The starting design is an antibody Fv against a DUF4250 domain-containing protein from Gammaproteobacteria.

Target, possibly one domain of the protein: MLSKNNIDTIDINILISVVNMKLRNDYRSLETLCSSFEIDQQCLITRLAKEGYVYDEEHKHFYHPEK

Starting design: VH: QVQLVQSGAEVKKPGASVKVSCKASGYTFTRYRINWVRQATGQGLEWMGWIDPRYGGTGYAQKFQGRVTMTRNTSISTAYMELSSLRSEDTAVYYCARGGPGYLNLALVYWGQGTTVTVSS VL: QSVLTQPPSVSAAPGQKVTISCSGSSSKFEFLIISWYQQLPGTAPKLLIYDDKQRLSGIPDRFSGSKSGTSATLGITGLQTGDEADYYCGTLMWNGRPSWVFGGGTKLTVL

A model of the two together, with the target as the first chain:
Amino acid sequence: MLSKNNIDTIDINILISVVNMKLRNDYRSLETLCSSFEIDQQCLITRLAKEGYVYDEEHKHFYHPEK
Amino acid sequence: QVQLVQSGAEVKKPGASVKVSCKASGYTFTRYRINWVRQATGQGLEWMGWIDPRYGGTGYAQKFQGRVTMTRNTSISTAYMELSSLRSEDTAVYYCARGGPGYLNLALVYWGQGTTVTVSS
Amino acid sequence: QSVLTQPPSVSAAPGQKVTISCSGSSSKFEFLIISWYQQLPGTAPKLLIYDDKQRLSGIPDRFSGSKSGTSATLGITGLQTGDEADYYCGTLMWNGRPSWVFGGGTKLTVL
Repeated sequence: MLSKNNIDTIDINILISVVNMKLRNDYRSLETLCSSFEIDQQCLITRLAKEGYVYDEEHKHFYHPEK
Repeated sequence: QVQLVQSGAEVKKPGASVKVSCKASGYTFTRYRINWVRQATGQGLEWMGWIDPRYGGTGYAQKFQGRVTMTRNTSISTAYMELSSLRSEDTAVYYCARGGPGYLNLALVYWGQGTTVTVSS
Repeated sequence: QSVLTQPPSVSAAPGQKVTISCSGSSSKFEFLIISWYQQLPGTAPKLLIYDDKQRLSGIPDRFSGSKSGTSATLGITGLQTGDEADYYCGTLMWNGRPSWVFGGGTKLTVL
């Protein structure tokens, strides 16, 4: 489902869920996830940040400080 | 009401260190990173780094790597920035700043009043 | 090597309009989200515009922001002497870790 072609249009709840699942299970870094799906890292981070999500580099996941 | 209140002005000699404090109030201190930004007289804004108060992790701008240490004390909601091996070029106003909630997290919404550090050469 | 470039100064008479540009040399500029800050003399920066064009609550509508593929613009209409300040664009960049980058600043003189 996740690809460079739908990063800006995919539902945010699906996007955060899929990205966090792949970071937990399949990829060891945000960099390798992005390169594998041919997604611009700045673009992904910007999309999630506009919804209030912040990347926790220590724990390798996106979270929302207010949730 | 979110507030960031910084420690007072400092005068230092070259080679010394300075430690600036930033006391936060009006929000849950551990939920937001604190950024440090400095500004020399008549110059622009220069980002120095951030601290995540939740676990104490930091990210420093490469220019300051090796000279800056950012810490926090969560029991008093206070962040610290320490700059060592001071030179006259480090004379500046030092600010702490925080991002906003939600969609405002891509902007520095809250700023401390600034701390003037003067390094006499 | 500056990611964000601003003119060092602009000026206009009271009541007139001015624009301040913030341009990027990187092909990644379109993915950046620009915020604008006003710094009155002797004070901390104050956020005016976030998310390229959104005014912070309490900021008069004579301040506006826009962005195209290679530049962002702060517009100020109905200039007042109290608008005389330094103006900065800023963005949060990601190069493995988050970092803030600011333009060099633009001094606005109202005369």

All structures and effects on binding here are computed predictions, and none has been measured. Residues are numbered sequentially along each chain, not by an antibody scheme.

The light chain sits against the helical stretch around target Q42 and T46, with light-chain W94 lying across target L30, Q41, I45 and Y55. CDR-H3 meets the same helix at target A49 and K50. The target's loops offer acidic side chains, and arginines pair with them: heavy-chain R31 with target E66, and light-chain R97 with target E57. Each step makes one change to the parent sequence, meaning the best design so far.

## Step 1: light-chain R97→H

The binder bearing light-chain R97→H is predicted to perform like the parent sequence. The CDR-L3 arginine forms a salt bridge with target E57, which the shorter histidine hardly reaches. Heavy-chain W50 now rests against that glutamate, so either this compensates or the salt bridge is worth little. The change is not kept.

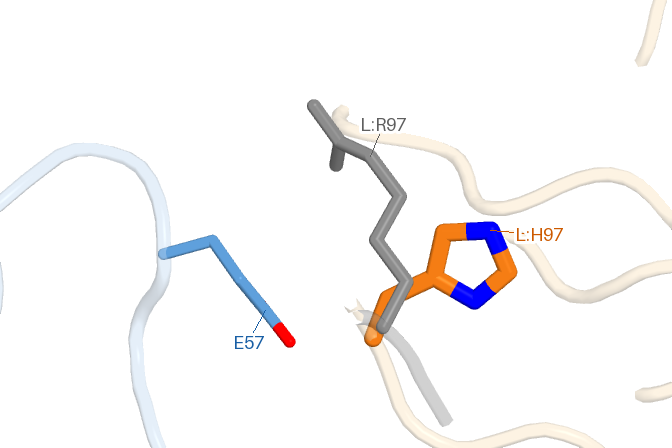
Light-chain R97→H beside target E57, with the old side chain gray, the new one orange and the target blue. In every panel, a dashed line is a polar contact in that particular model; some don't hold up in repeat predictions, and the text doesn't count them.

## Step 2: heavy-chain G102→F

For heavy-chain G102→F, the predicted call is no real effect on binding. The CDR-H3 glycine only grazes target A49 and G52, while phenylalanine reaches the loop residues H64 and E66 of the target. The added contact brings no evident benefit, and glycine stays.

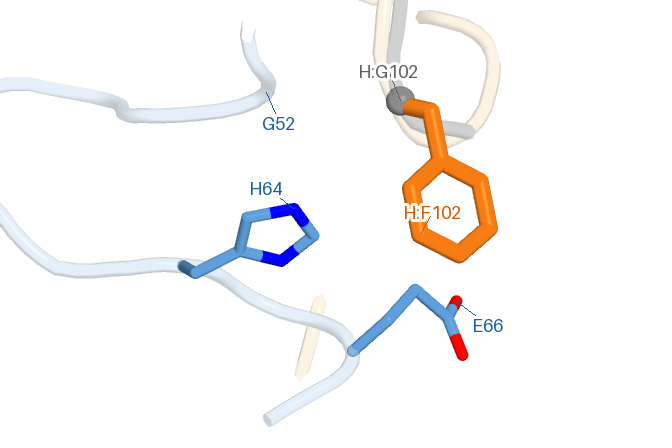
Heavy-chain G102→F with target G52, H64 and E66.

## Step 3: light-chain P98→N

Light-chain P98→N is predicted to be strongly affinity-enhancing. Proline in this CDR-L3 position scarcely meets target E57, whereas asparagine hydrogen-bonds to it through the binder's backbone. Heavy-chain W50 also settles against that glutamate. Proline has no backbone NH to donate, so supplying one beside an acidic residue plausibly explains much of the gain. This variant becomes the parent sequence.

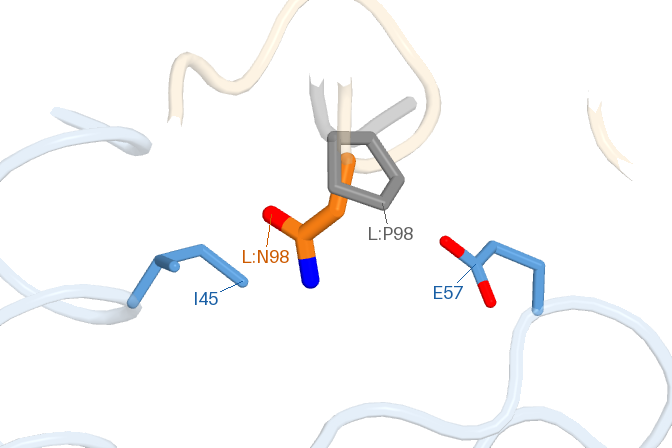
Light-chain P98→N with target I45 and E57.

## Step 4: light-chain M93→Y

After light-chain M93→Y, modelled binding moves upward. Both side chains only brush target Q42, so direct contact does not explain it. Elsewhere, light-chain N98 adds a hydrogen bond to target E57, light-chain W94 packs against target Q42, and heavy-chain L106 against target K50. Heavy-chain N105 loses its packing with target A49, as does light-chain I33 with target K50. Tyrosine may act indirectly by reseating CDR-L3. The change is carried forward.

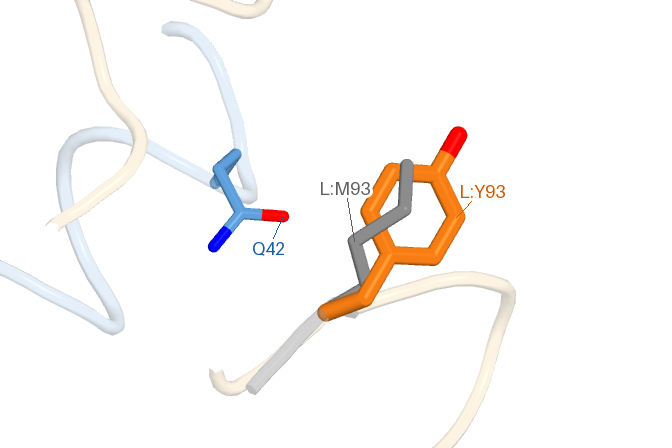
Light-chain M93→Y with target Q42.

## Step 5: heavy-chain N105→S

Heavy-chain N105→S is expected to make the binder inferior to the parent sequence. In CDR-H3, asparagine hydrogen-bonds to the backbone of target A49 and lies against target G52. Serine keeps the bond but loses the packing, probably because it is shorter. Light-chain N98 also loses a hydrogen bond to target E57. Asparagine stays.

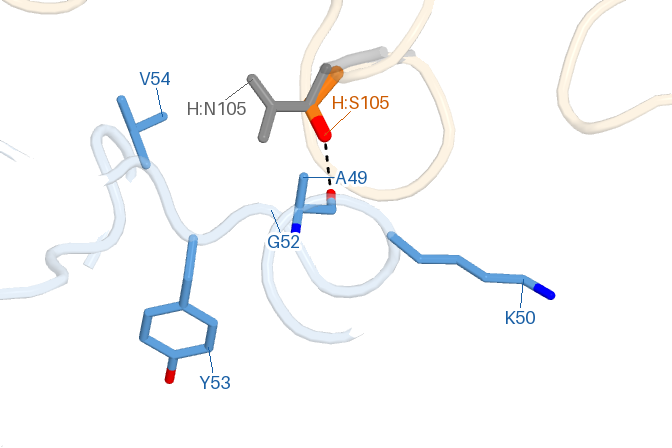
Heavy-chain N105→S with target A49, K50, G52, Y53 and V54.

## Step 6: heavy-chain R31→G

With heavy-chain R31→G, affinity is predicted to decrease. The CDR-H1 salt bridge to target E66 disappears, leaving a glycine that just skims target P65. Heavy-chain Y32 stops packing against target E66, and light-chain N98 drops a hydrogen bond to target E57. The arginine seems both to supply a charge pair and to help seat its neighbour, and it is retained.

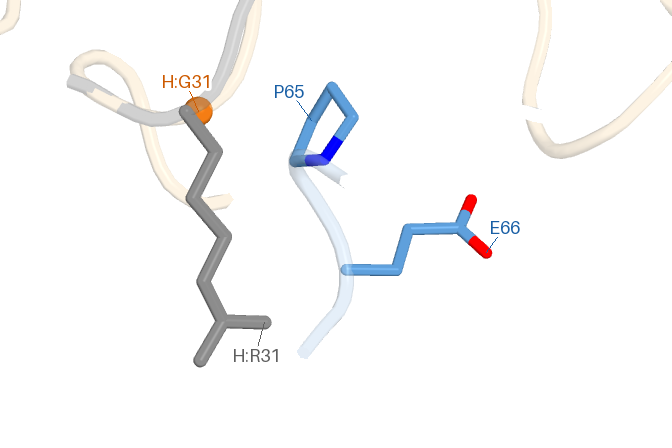
Heavy-chain R31→G with target P65 and E66.

## Step 7: light-chain I33→A

The binder bearing light-chain I33→A outperforms the parent sequence in the prediction. The CDR-L1 isoleucine presses on target T46, and alanine gives up most of that contact. In exchange, light-chain D51 packs against target K50, while light-chain N98 gains packing with target E57 and a hydrogen bond to the backbone of target Y55. Less bulk against the helix may let the light chain sit more snugly. Alanine joins the parent sequence.

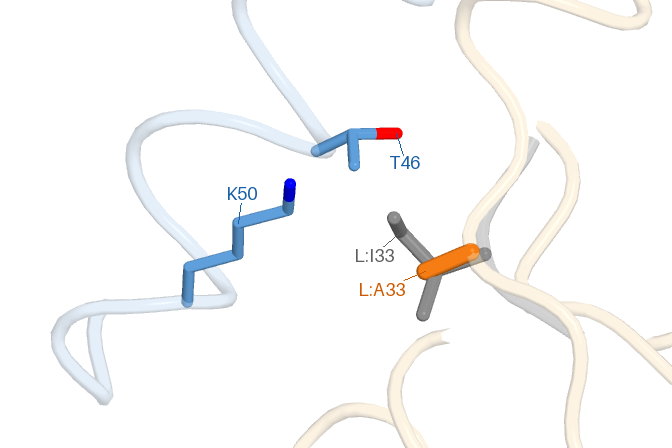
Light-chain I33→A with target T46 and K50.

## Step 8: heavy-chain G102→N

The predicted call on heavy-chain G102→N is that binding stays about the same. Glycine makes only glancing contact with target A49, G52 and H64, and asparagine forms a hydrogen bond to that histidine. The bond may merely repay the cost of displacing water from both partners. The parent sequence stands.

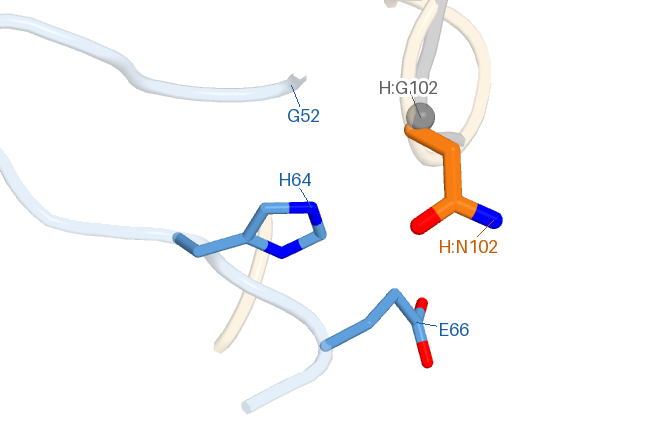
Heavy-chain G102→N with target G52, H64 and E66.

## Step 9: heavy-chain Y103→G

Heavy-chain Y103→G is computed to be affinity-preserving. This tyrosine leans on target K50 in the starting design, but in the parent sequence it hardly touches target A49 or K50. Glycine is similarly loose beside these and target G52. The ring appears dispensable here, but removing it gains nothing and the change is set aside.

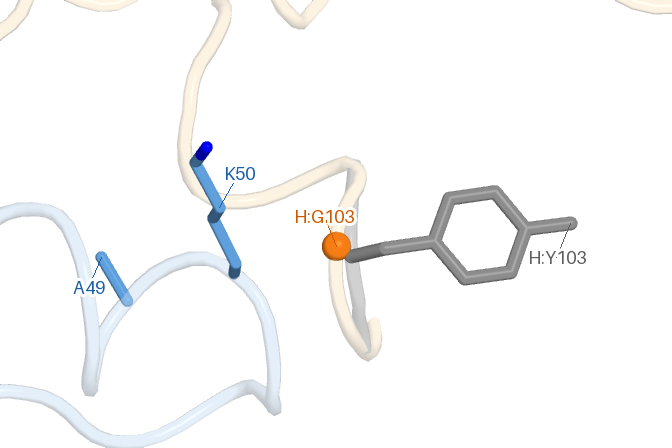
Heavy-chain Y103→G with target A49 and K50.

## Step 10: heavy-chain R31→W

After heavy-chain R31→W, modelled binding moves downward. Tryptophan covers target P65 and E66 but cannot replace arginine's salt bridge to the glutamate. Packing is also lost between heavy-chain Y32 and target P65, heavy-chain N105 and target G52, and light-chain D51 and target K50. Since glycine and tryptophan both fall short, positive charge probably matters more than bulk. Arginine stays.

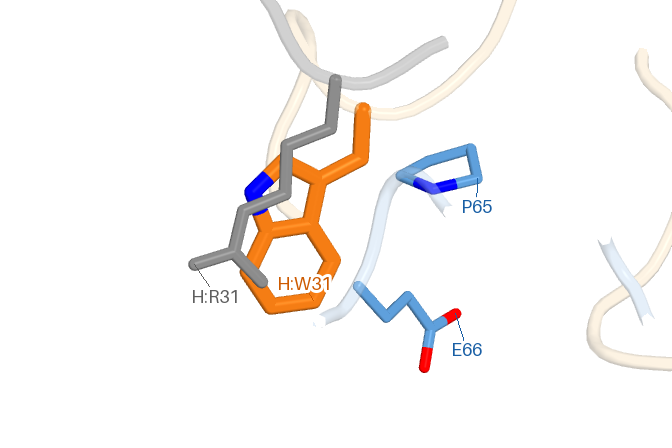
Heavy-chain R31→W with target P65 and E66.

## Step 11: heavy-chain Y32→T

Heavy-chain Y32→T leaves the binder below the parent sequence in predicted binding. Tyrosine lies against target P65 and E66 and hydrogen-bonds to the latter, while threonine holds no lasting contact. Heavy-chain R31 loses its salt bridge too, suggesting that these neighbours support each other. Further off, light-chain D51 and N98 lose packing with target K50 and E57, respectively. The change is dropped.

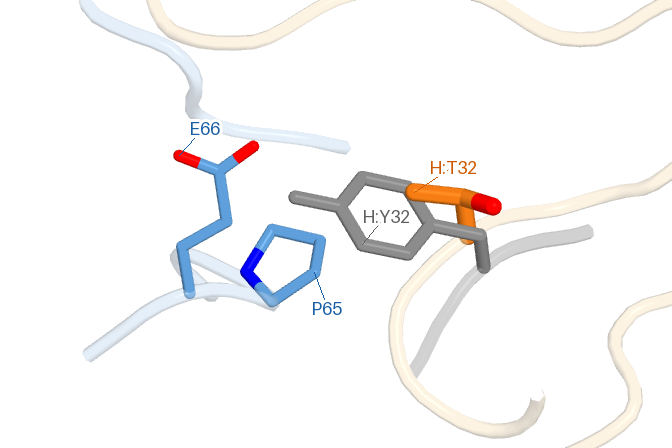
Heavy-chain Y32→T with target P65 and E66.

## Step 12: heavy-chain G102→Y

With heavy-chain G102→Y, affinity is expected to stay put. Tyrosine replaces glycine's faint contacts with packing against target H64 and E66, much as phenylalanine does in step 2. A ring laid on these polar loop residues may bury too little nonpolar surface to help. Glycine remains.

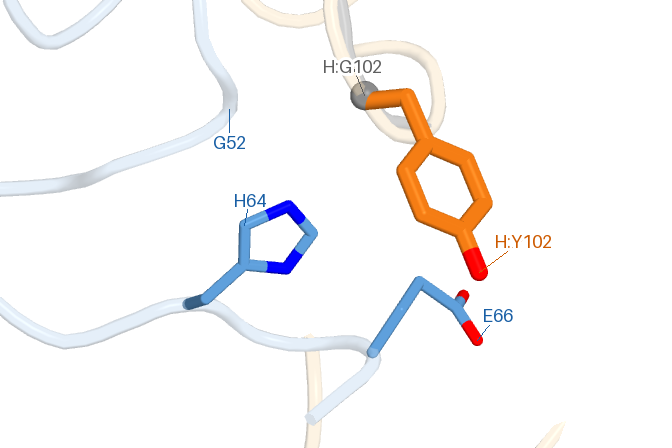
Heavy-chain G102→Y with target G52, H64 and E66.

## Step 13: heavy-chain N105→F

The binder bearing heavy-chain N105→F is predicted to underperform the parent sequence. Asparagine by now hydrogen-bonds to the backbone of both target A49 and Y53. Phenylalanine keeps the contact with target G52 and reaches target V54 and P65, but its ring cannot make those bonds. Light-chain N98 also loses packing with target E57. Broader contact seems a poor substitute for a polar fit, and asparagine is kept.

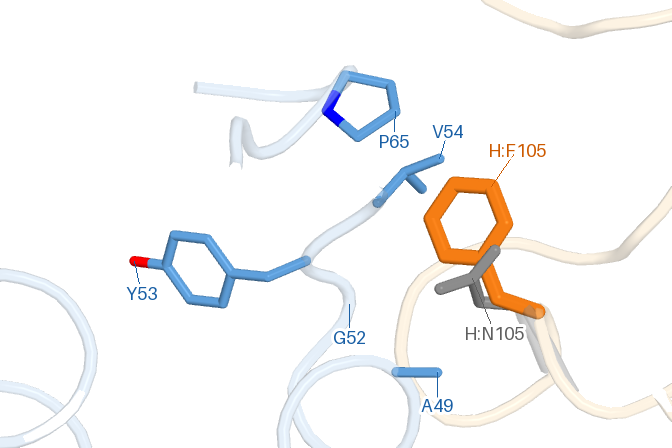
Heavy-chain N105→F with target A49, G52, Y53, V54 and P65.

## Step 14: light-chain L32→F

For light-chain L32→F, the prediction is essentially unchanged binding. Either CDR-L1 side chain rests on target Q42, and with phenylalanine, light-chain L92 also meets target I45. The position appears to accept an aliphatic or an aromatic group about equally. Leucine stays.

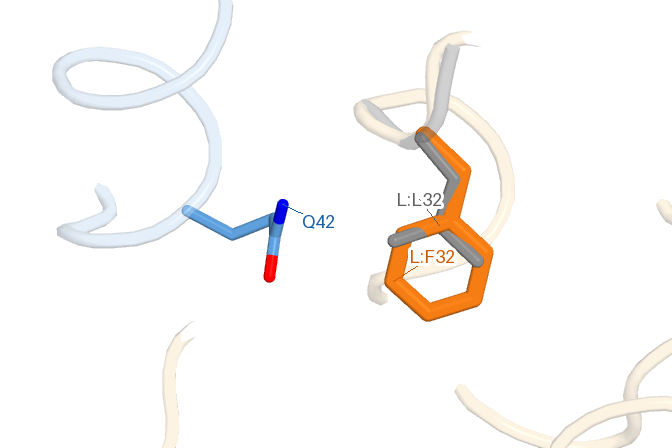
Light-chain L32→F with target Q42.

## Step 15: heavy-chain G102→F

Heavy-chain G102→F, now made on the updated parent sequence, is predicted to preserve affinity. Phenylalanine again lies against target H64 and E66, where glycine offers very little. The intervening light-chain changes have not made this contact useful, and the change is not taken up.

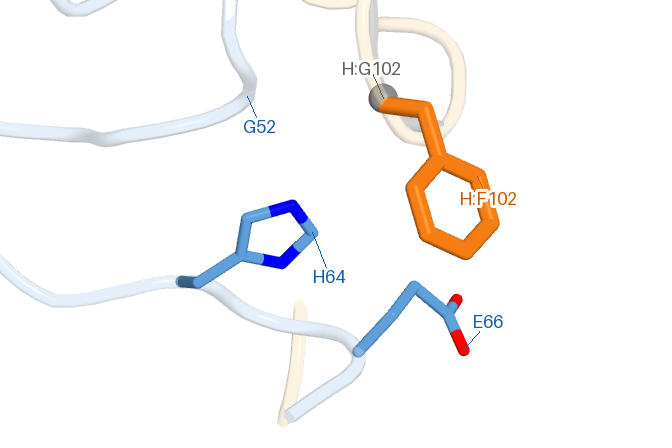
Heavy-chain G102→F with target G52, H64 and E66.

## Step 16: light-chain R97→N

After light-chain R97→N, modelled binding moves neither up nor down. In the parent sequence, arginine still lies against target E57 but no longer forms a salt bridge, and asparagine only grazes it. Together with step 1, this suggests that the position needs neither arginine's length nor its charge. The parent sequence stands.

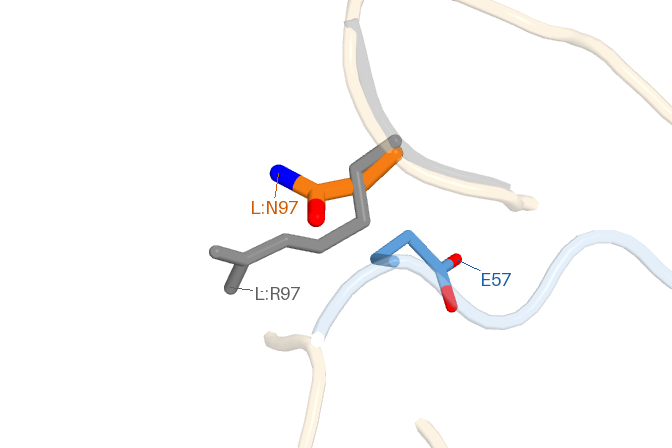
Light-chain R97→N with target E57.

## Step 17: heavy-chain Y32→E

Heavy-chain Y32→E is expected to give a weaker binder than the parent sequence. Tyrosine's packing with target P65 and E66 and its hydrogen bond are lost, and a negative charge now sits near target E66. Heavy-chain N105 also loses its bond to the backbone of target A49. Repulsion probably contributes, though the threonine result suggests that losing the tyrosine is costly in itself. The change is dropped.

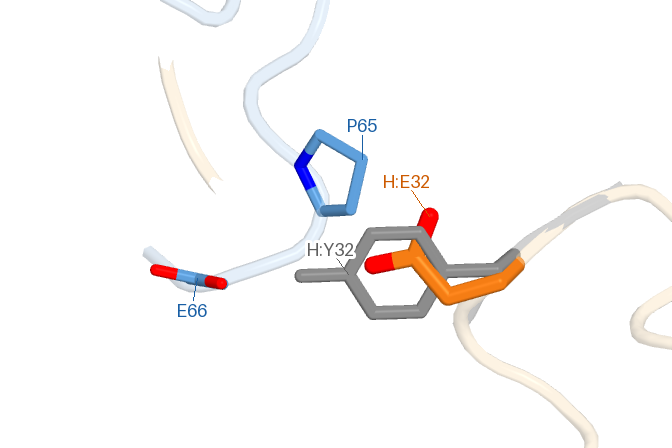
Heavy-chain Y32→E with target P65 and E66.

## The resulting design

The best design carries light-chain I33→A + M93→Y + P98→N. It is predicted to bind far better than the start, with a confidently modelled interface.

Final sequence: VH: QVQLVQSGAEVKKPGASVKVSCKASGYTFTRYRINWVRQATGQGLEWMGWIDPRYGGTGYAQKFQGRVTMTRNTSISTAYMELSSLRSEDTAVYYCARGGPGYLNLALVYWGQGTTVTVSS VL: QSVLTQPPSVSAAPGQKVTISCSGSSSKFEFLAISWYQQLPGTAPKLLIYDDKQRLSGIPDRFSGSKSGTSATLGITGLQTGDEADYYCGTLYWNGRNSWVFGGGTKLTVL

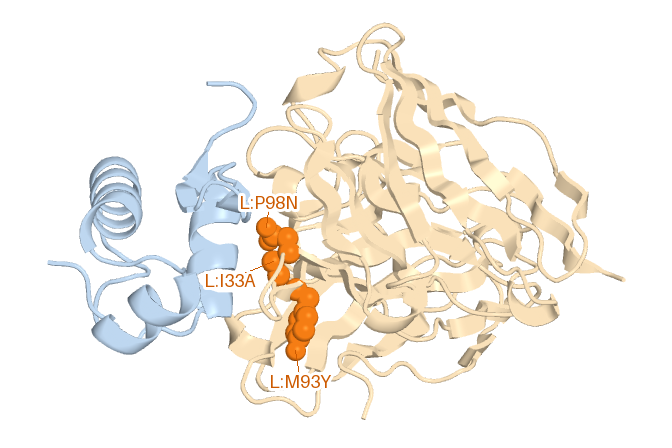
The whole final complex, with the target pale blue, the binder pale orange and the side chains that differ from the start as orange spheres.

## What the predictions favor

At target P65 and E66, the predictions favor a positive side chain at heavy-chain 31 beside a hydrogen-bonding aromatic at heavy-chain 32, here arginine and tyrosine. Along the target backbone at A49 and Y53, they favor asparagine at heavy-chain 105, which combines hydrogen bonding with enough reach to touch target G52.

The largest predicted gain comes from asparagine in place of proline at light-chain 98, where both backbone and side chain end up engaging target E57. Heavy-chain R33 and W50 also close around that glutamate. A small residue is favored at light-chain 33 and tyrosine at light-chain 93, both apparently through contacts made elsewhere. Light-chain F31 and W94 provide broad aromatic packing around target Q42, and light-chain D51 pairs with target K50, though no step varies these three.

The predictions argue against removing the charge at heavy-chain 31, putting a short or acidic residue at heavy-chain 32, shrinking heavy-chain 105 or making it aromatic, and leaving proline at light-chain 98. Heavy-chain 102 and 103 and light-chain 32 and 97 tolerate the changes tried, and extra contact at heavy-chain 102 does not improve predicted binding.